Client: The target is the bacterial Enterocin A immunity protein: MKWFAGGSERSVKALELIQNLQNSIEGKSEQKEISQLFQRYQSELESNASSVPFILSRMNVELFEVLTKHKINLSSEQLELLKELQKLSQIRYGY

The starting design is an antibody Fv: VH: EVQLQESGPSLVKPSQTLSLTCSVTGDSITLNLWSWIRKFPGNKLEYMGYILVSGDTNYHPSLKSRISITRDTSKNQHYLQLSSVTTEDTATYYCANTLNTYWGEGTLVTVSA VL: DIVLTQSPATLSVTPGDSVSLSCRASQSVDEYLHWYQQKSHESPRLLIKYATTLASGIPSRFSGSGSGTDFTLSINSVETEDFGMYFCQQWYHSLLTFGGGTKLEIK

Folding the sequences together gives this model.
Amino acid sequence: MKWFAGGSERSVKALELIQNLQNSIEGKSEQKEISQLFQRYQSELESNASSVPFILSRMNVELFEVLTKHKINLSSEQLELLKELQKLSQIRYGY
Amino acid sequence: EVQLQESGPSLVKPSQTLSLTCSVTGDSITLNLWSWIRKFPGNKLEYMGYILVSGDTNYHPSLKSRISITRDTSKNQHYLQLSSVTTEDTATYYCANTLNTYWGEGTLVTVSA
Amino acid sequence: DIVLTQSPATLSVTPGDSVSLSCRASQSVDEYLHWYQQKSHESPRLLIKYATTLASGIPSRFSGSGSGTDFTLSINSVETEDFGMYFCQQWYHSLLTFGGGTKLEIK
Repeated sequence: MKWFAGGSERSVKALELIQNLQNSIEGKSEQKEISQLFQRYQSELESNASSVPFILSRMNVELFEVLTKHKINLSSEQLELLKELQKLSQIRYGY
Repeated sequence: EVQLQESGPSLVKPSQTLSLTCSVTGDSITLNLWSWIRKFPGNKLEYMGYILVSGDTNYHPSLKSRISITRDTSKNQHYLQLSSVTTEDTATYYCANTLNTYWGEGTLVTVSA
Repeated sequence: DIVLTQSPATLSVTPGDSVSLSCRASQSVDEYLHWYQQKSHESPRLLIKYATTLASGIPSRFSGSGSGTDFTLSINSVETEDFGMYFCQQWYHSLLTFGGGTKLEIK
């Protein structure tokens, strides 16, 4: 796995939040697909710094589909981390 | 159920600004990449650009000097403005949320004197 | 930007034939490729999402395969309602692009 050395503040924060979500996964089989999704997005964020809001927007769509497909309930800790990630994709300019 | 509908003029004169509105109904809270796409008479699709919930925009490079995509989240609407149109801008215009794969019905806009 | 090249441009077939449509990307788009069908005077209709996942309500005669740069849409036993345009679209890179399309027409 190649570490992205020159990422933006948004990219660095996103990687940190995704890592915390990964650490909260207990190896439960119903959450395995979520863990694999996060691993793919970590790799993408490490290799592509120029489109963090776009990458996170795509991740949010995929995650919602996975949660709905499998009727997965996230813990309070996981929901809080996810809310922080969603804020990165929704940061407004000019306010 | 999410539904998208385009509205605006069907005929625009060369050199004028084309203005379209996309109205979204249903649950829009998870939607992102509020987009405009157009289909030319030769069945070619062009992704014109999008606006994110954050307000960030991304435009096709060939349109960057003429295009503006804006939104009003309180009305669940987003807007296309394309300035200095020519007959080459004649197309069917679609609004979409392509990550969520919802498309409007499309509106034909003819640019003619 | 990422160029998507679809081939063939036109495919003439008889109902009941099985066909494959190609989409090649100029650089990797991983699995972030959608396939759309568009019939005359209609909006594009999503057929395949994430390269291989059949969209809701789409008949099982449609299938998608591939990842990275080479993608295939397959139609097993073409039916008369399947004639029309087929587009691939990548959403890996923030400048989203469409392929040039394949017209599936009756022979």

With each chain numbered sequentially, how does the design sit?

Consultant: It lies across a mostly helical surface. Heavy L33, light S94 and light L96 gather around target F54. Heavy L99, light Y32 and light W91 rest against target R58, which also forms backbone hydrogen bonds with light W91 and Y92.

On one side, light Y32 hydrogen-bonds to target Y41 and E62, while light K49 and Y50 engage target E65. On the other, heavy CDR2 meets target P53 and Q90. All structures here are computed, and each mutation's effect is inferred from the modelled interface, not measured.

Client: What does light L96M do in the first round?

Consultant: It is predicted to be tolerated. Methionine lies against target F54 as leucine does, so either hydrophobic side chain seems to serve. The binder shifts and heavy N32 leaves target S57. With no clear gain, the starting sequence remains the working design.

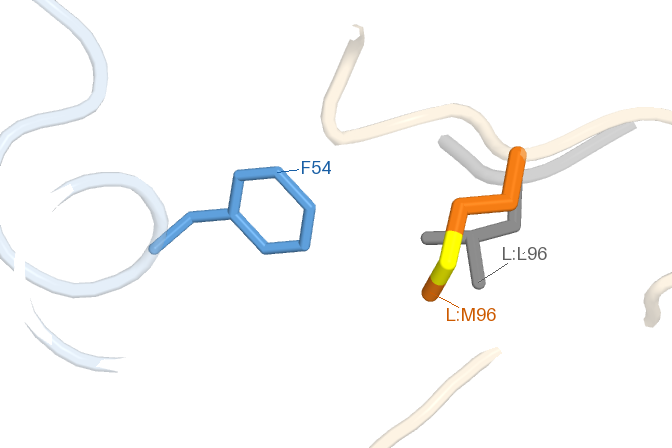
Light L96M beside target F54, with the old side chain gray, the new one orange and the target blue. In every panel, a dashed line is a polar contact in that particular model; the discussion ignores those that don't recur across predictions.

Client: And light Y92T?

Consultant: Computed binding goes down. The tyrosine has a backbone hydrogen bond with target R58, which threonine could in principle keep. The variant cannot be placed reliably, however, so contacts do not explain the loss. Tyrosine stays.

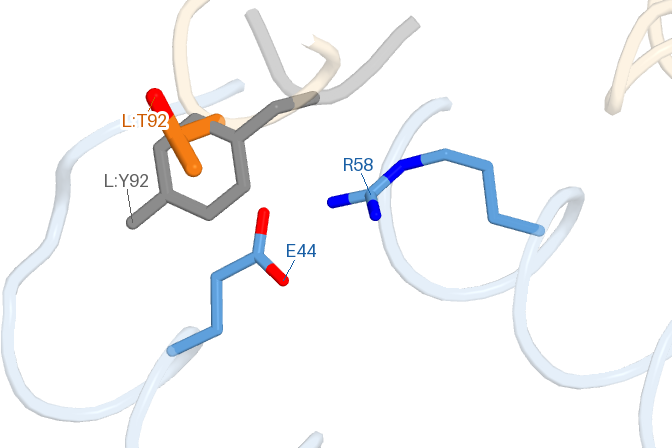
Light Y92T with target E44 and R58.

Client: What about heavy V53S, heavy D56E and light S94E together?

Consultant: The set is predicted to be advantageous and becomes the working design. Heavy D56 only grazes target R10, whereas the longer glutamate reaches it for a salt bridge. Light E94 keeps the contact with target F54, adds one with S50 and hydrogen-bonds to S51. Heavy S53 meets target Q90 as valine does. The new polar links plausibly help, though no mutation can be credited alone.

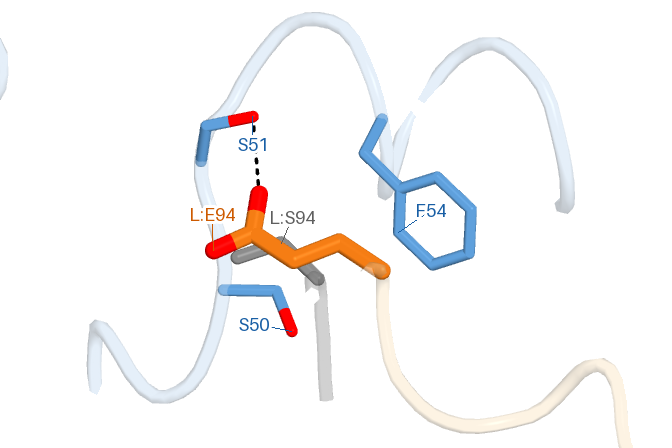
Light S94E with target S50, S51 and F54.

Client: Next come heavy L33A, Y50T and L99R, with light L96K.

Consultant: These are strongly disfavored by the calculation and are dropped. All four original residues touch target F54, and heavy L99 also touches target R58. The variant has no dependable pose, but shrinking two side chains and charging two others probably dismantles the hydrophobic pocket around the phenyl ring.

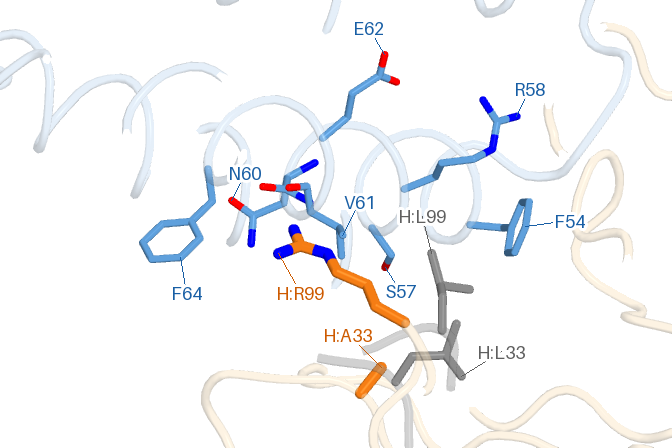
Heavy L99R and L33A, laid onto the earlier pose, with target residues including F54, S57, R58 and V61.

Client: How does heavy N100R fare?

Consultant: It is expected to reduce affinity and is not kept. The asparagine has no steady partner, and arginine only brushes target V61 and E65. Meanwhile the binder shifts, separating heavy T98 from target V61, heavy L99 from target R58 and light E94 from target S50. It seems to trade established packing for a marginal contact.

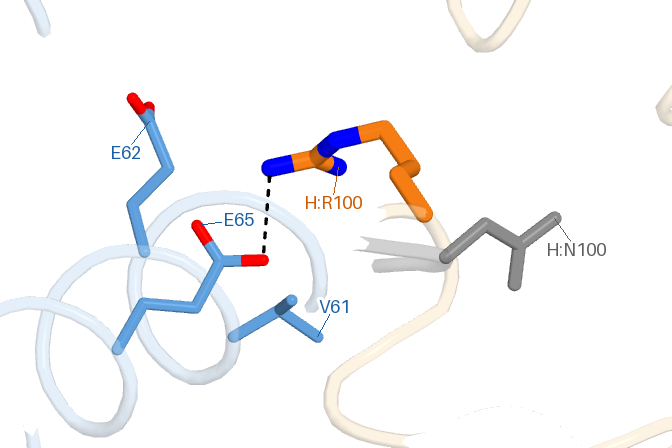
Heavy N100R with target V61, E62 and E65, the old binder laid onto the new pose.

Client: Suppose heavy L99D is combined with light Y32H and Y92G.

Consultant: That is predicted to be very damaging, so the working design stands. All three original residues engage target R58, and light Y32 also hydrogen-bonds to target Y41 and E62. No trustworthy pose emerges. Stripping the packing around that arginine may cost more than a nearby negative charge can repay.

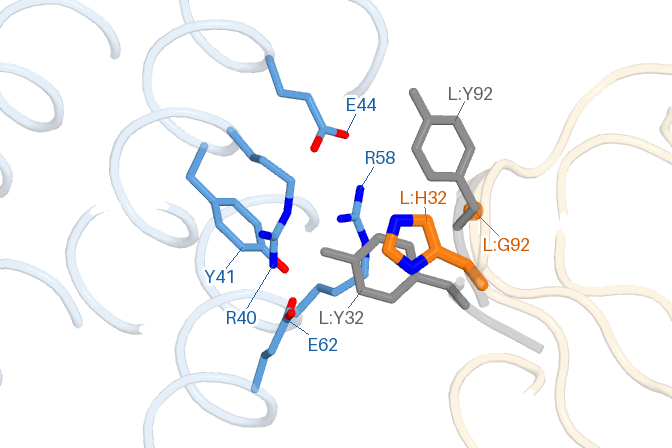
Light Y32H and Y92G, laid onto the earlier pose, with target R40, Y41, E44, R58 and E62.

Client: What of heavy L52S and E56S, plus light H93Y?

Consultant: This variant is predicted to bind far worse and is set aside. Serine would offer target P53 less surface than heavy L52 does, and cannot form heavy E56's salt bridge with target R10. Light H93 only skims target A49, S50 and F54. With the new placement uncertain, the cause cannot be narrowed down.

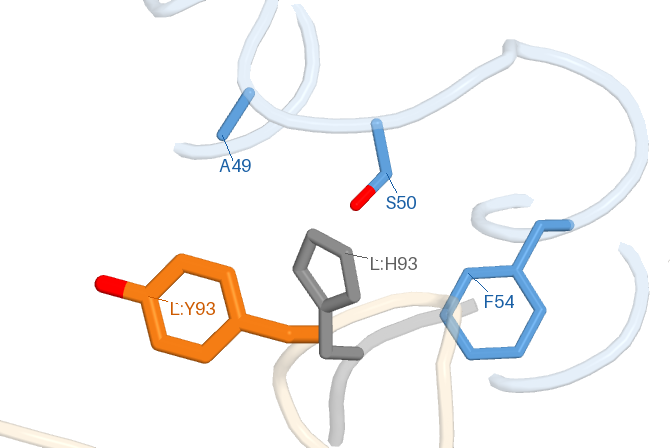
Light H93Y with target A49, S50 and F54.

Client: The next round has heavy T98I with light Y50W, W91N and Y92R.

Consultant: Computed binding goes up, and all four enter the working design. Light R92 keeps the backbone hydrogen bond with target R58 and adds a salt bridge to target E44, which may offset bringing two arginines close together. Light W50, with its larger ring, covers target V61 as well as E62 and E65.

Light N91 retains the backbone bond with target R58 without tryptophan's packing. Heavy I98 loses threonine's contact with target V61, while heavy L99 gains one with target S57. This round alone cannot apportion the benefit.

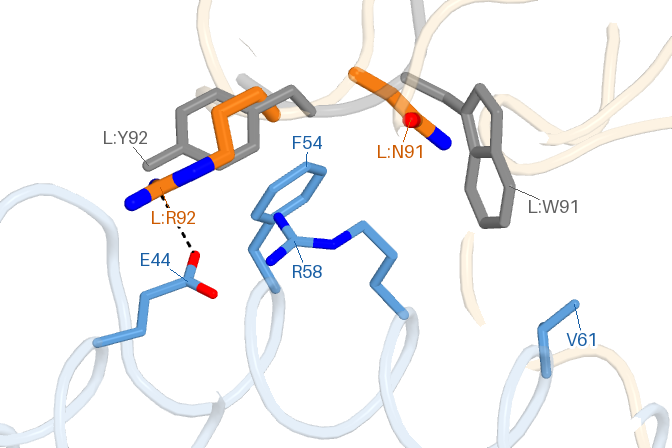
Light Y92R and W91N with target E44, F54, R58 and V61.

Client: How about heavy L33F and I98D with light Y32F?

Consultant: They are expected to reduce affinity sharply, and none is kept. Heavy F33 adds target S57 to its contact with F54, and heavy D98 reaches target V61. But light F32 lacks the hydroxyl that bonds to target Y41 and E62, and barely meets R58. Heavy E56's salt bridge and the contacts of heavy N32 and L99 with target S57 also disappear. Together, the losses appear to outweigh the added packing.

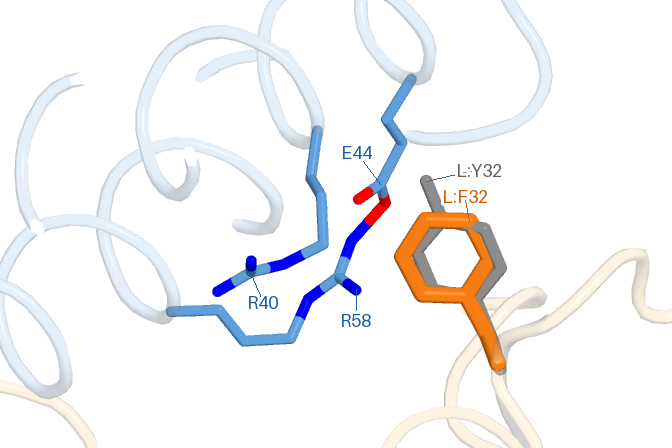
Light Y32F with target R40, E44 and R58, the old binder laid onto the new pose.

Client: And light N91D by itself?

Consultant: The calculation disfavors it, so asparagine stays. Aspartate replaces the backbone hydrogen bond with a salt bridge to target R58, but the binder shifts. The heavy chain finds new packing on target S57, R58 and F64, while heavy E56 loses target R10 and heavy N32 and L99 lose target S57. An attractive local charge pair can apparently unsettle the wider interface.

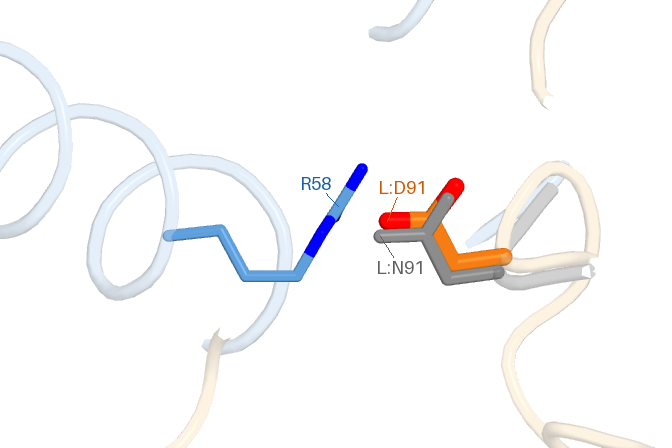
Light N91D with target R58, the old binder laid onto the new pose.

Client: What follows from heavy Y50K and I98S with light Y32F and R92Y?

Consultant: Computed binding falls steeply, leaving the working design unchanged. The variant has no reliable placement, but it gives up heavy Y50's ring beside target F54, light Y32's hydroxyl and light R92's charge opposite target E44. Any of these could matter. Heavy I98 has no steady contact to lose.

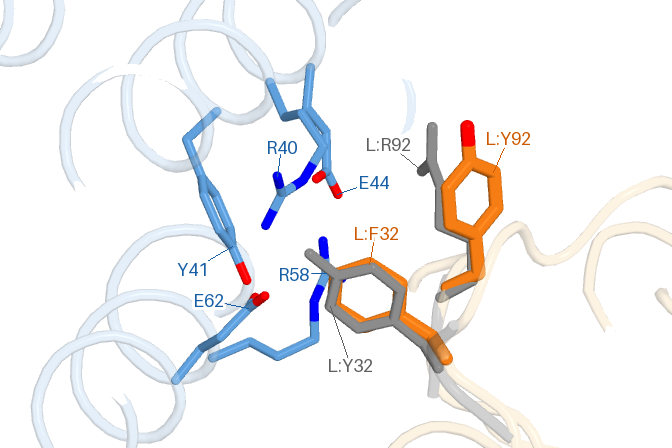
Light Y32F and R92Y, laid onto the earlier pose, with target R40, Y41, E44, R58 and E62.

Client: Then heavy I98T and T101G, with light N91D and R92Y?

Consultant: This combination is predicted to be highly damaging and is discarded. The binder adopts a different pose. Light D91 leaves target R58 and merely grazes target S50, S51 and F54, while light Y92 meets the target's own R92 instead of E44 and R58. Neither heavy position holds the target before or after, which casts suspicion on the light pair without proving it.

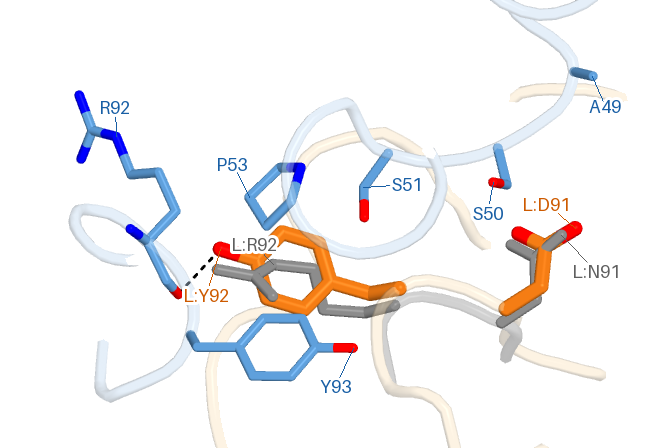
Light R92Y and N91D with target residues including S50, S51 and R92, the old binder laid onto the new pose.

Client: What does light R92Y do alone?

Consultant: It is predicted to bind far worse, so arginine is retained. The links to target E44 and R58 give way to contacts with target A49 and S50, and the shifted binder loses heavy E56's salt bridge. This suggests that light R92 anchors the present pose. The starting design has tyrosine here and still engages target R58, so the size of the penalty may depend on the surrounding mutations.

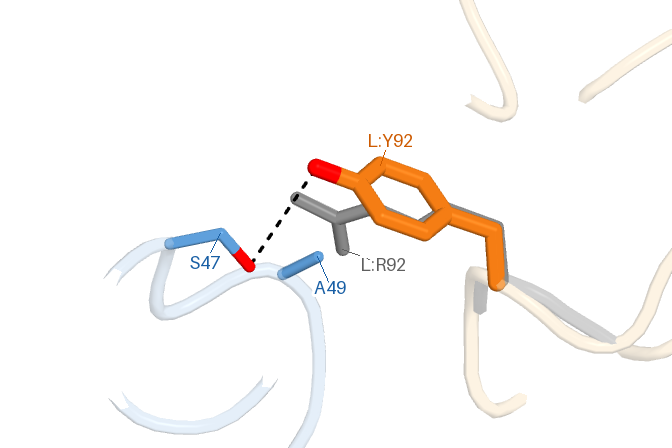
Light R92Y with target S47 and A49, the old binder laid onto the new pose.

Client: Consider heavy Y50G, E56M and L99M, with light T53S.

Consultant: Computed binding is about level, and the set is not adopted. Heavy G50 loses target F54, heavy M56 loses target R10, and light Y32 loses both hydrogen bonds. In exchange, heavy M99 and L52 reach target F54, and light E31 meets target R40. Light position 53 remains without a partner. Repacking may compensate, so those lost contacts are not individually indispensable.

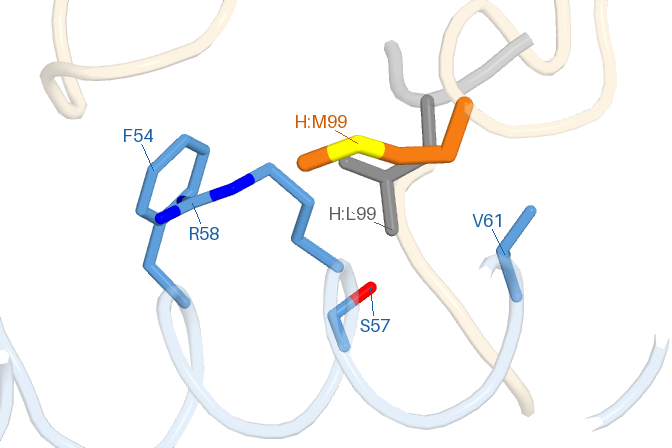
Heavy L99M with target F54, S57, R58 and V61.

Client: And heavy T101G on its own?

Consultant: It is expected to enhance affinity and joins the working design. Neither residue holds the target directly, but neighboring heavy N100 now rests on target V61. Glycine may let the loop settle closer. The same mutation appears in an earlier, strongly disfavored set, which shows how a group can hide a useful member.

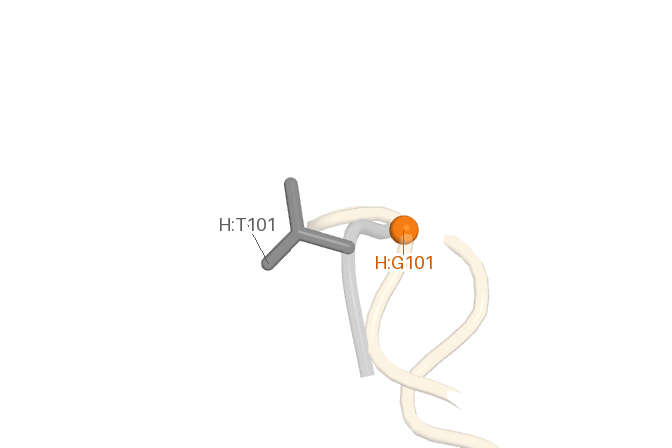
Heavy T101G, with no target residue near enough to draw.

Client: What happens with heavy S54R and light N91S and R92T?

Consultant: The calculation strongly disfavors them, and they are left out. The binder sits differently: heavy position 54 moves from target Q90, I91 and R92 to salt bridges with target E33 and E65. Both light positions abandon target R58 for the region around S51, and the bridge to target E44 is gone. The new charge pairs do not seem to replace the old anchors.

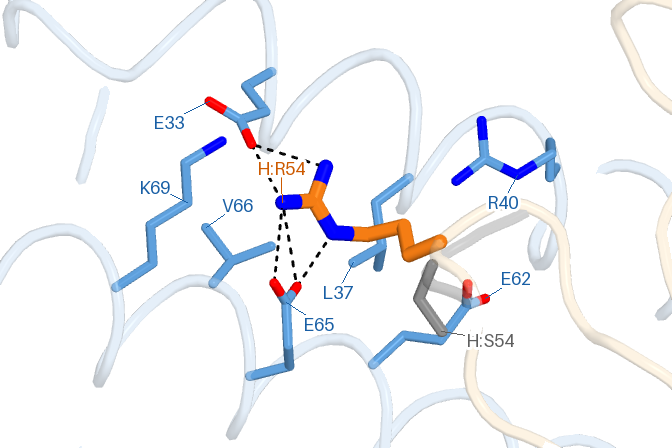
Heavy S54R with target residues including E33, E62, E65 and K69, the old binder laid onto the new pose.

Client: How do heavy S54T, G55P and L99I fare?

Consultant: They are predicted to be damaging and are not carried forward. Heavy G55's backbone hydrogen bond with target R92 disappears, perhaps because proline constrains the turn. Heavy T54 keeps target Q90 but exchanges I91 and R92 for S89. Heavy I99, branched nearer the backbone than leucine, touches target V61 instead of S57 and R58. Their separate effects are unknown.

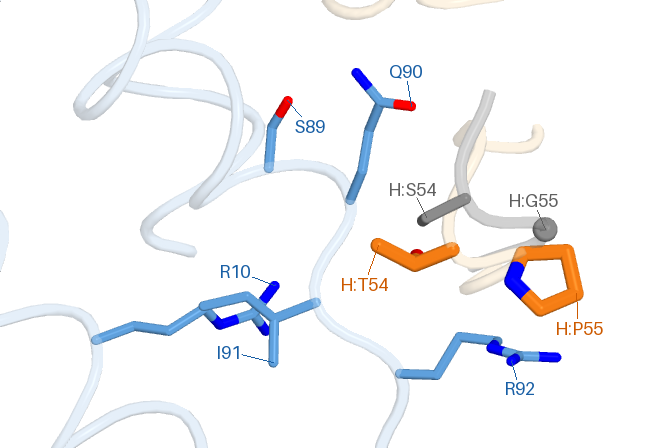
Heavy S54T and G55P with target R10, S89, Q90, I91 and R92.

Client: Which design comes out best overall?

Consultant: The one carrying heavy V53S, D56E, T98I and T101G, with light Y50W, W91N, Y92R and S94E. It is predicted to bind far better than the start, with moderate confidence in its modelled interface.

Its sequence is: VH: EVQLQESGPSLVKPSQTLSLTCSVTGDSITLNLWSWIRKFPGNKLEYMGYILSSGETNYHPSLKSRISITRDTSKNQHYLQLSSVTTEDTATYYCANILNGYWGEGTLVTVSA VL: DIVLTQSPATLSVTPGDSVSLSCRASQSVDEYLHWYQQKSHESPRLLIKWATTLASGIPSRFSGSGSGTDFTLSINSVETEDFGMYFCQQNRHELLTFGGGTKLEIK

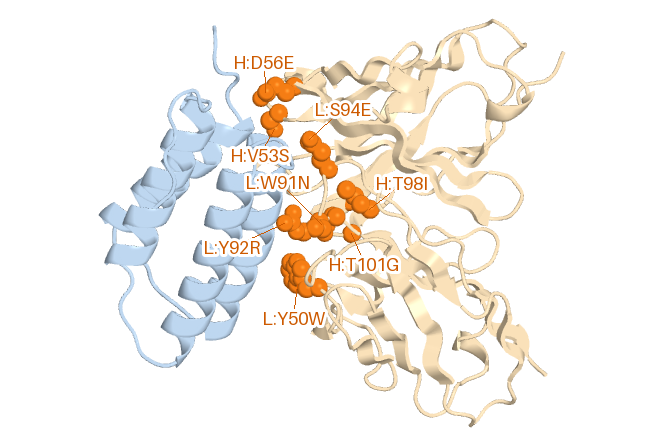
The final complex, with the target pale blue, the binder pale orange and side chains that differ from the start as orange spheres.

Client: So what does this target want from a binder?

Consultant: The predictions favor a hydrophobic center with matched charges around it. Heavy L33, heavy Y50 and light L96 surround target F54, while heavy L99, light Y32 and backbone bonds at light 91 and 92 hold target R58. Methionine is tolerated at light 96 and, within one combination, at heavy 99.

Among the charges, arginine at light 92, facing target E44, has the clearest support. The favored design also pairs heavy E56 with target R10, light E31 with target R40 and light K49 with target E65, although the first can be traded away and the other two are untested. Light E94 at the target's S50–S51 loop and light W50 over target V61 are favored as members of groups. Glycine at heavy 101 is favored alone, apparently through loop shape.

The calculations argue against tyrosine replacing light R92, threonine at that position, aspartate at light 91 and arginine at heavy 100. They also disfavor combinations that put charges into the pocket for target F54, replace light Y32 or place proline at heavy 55. Even a new salt bridge can come with lower computed binding when the rest of the interface moves out of place.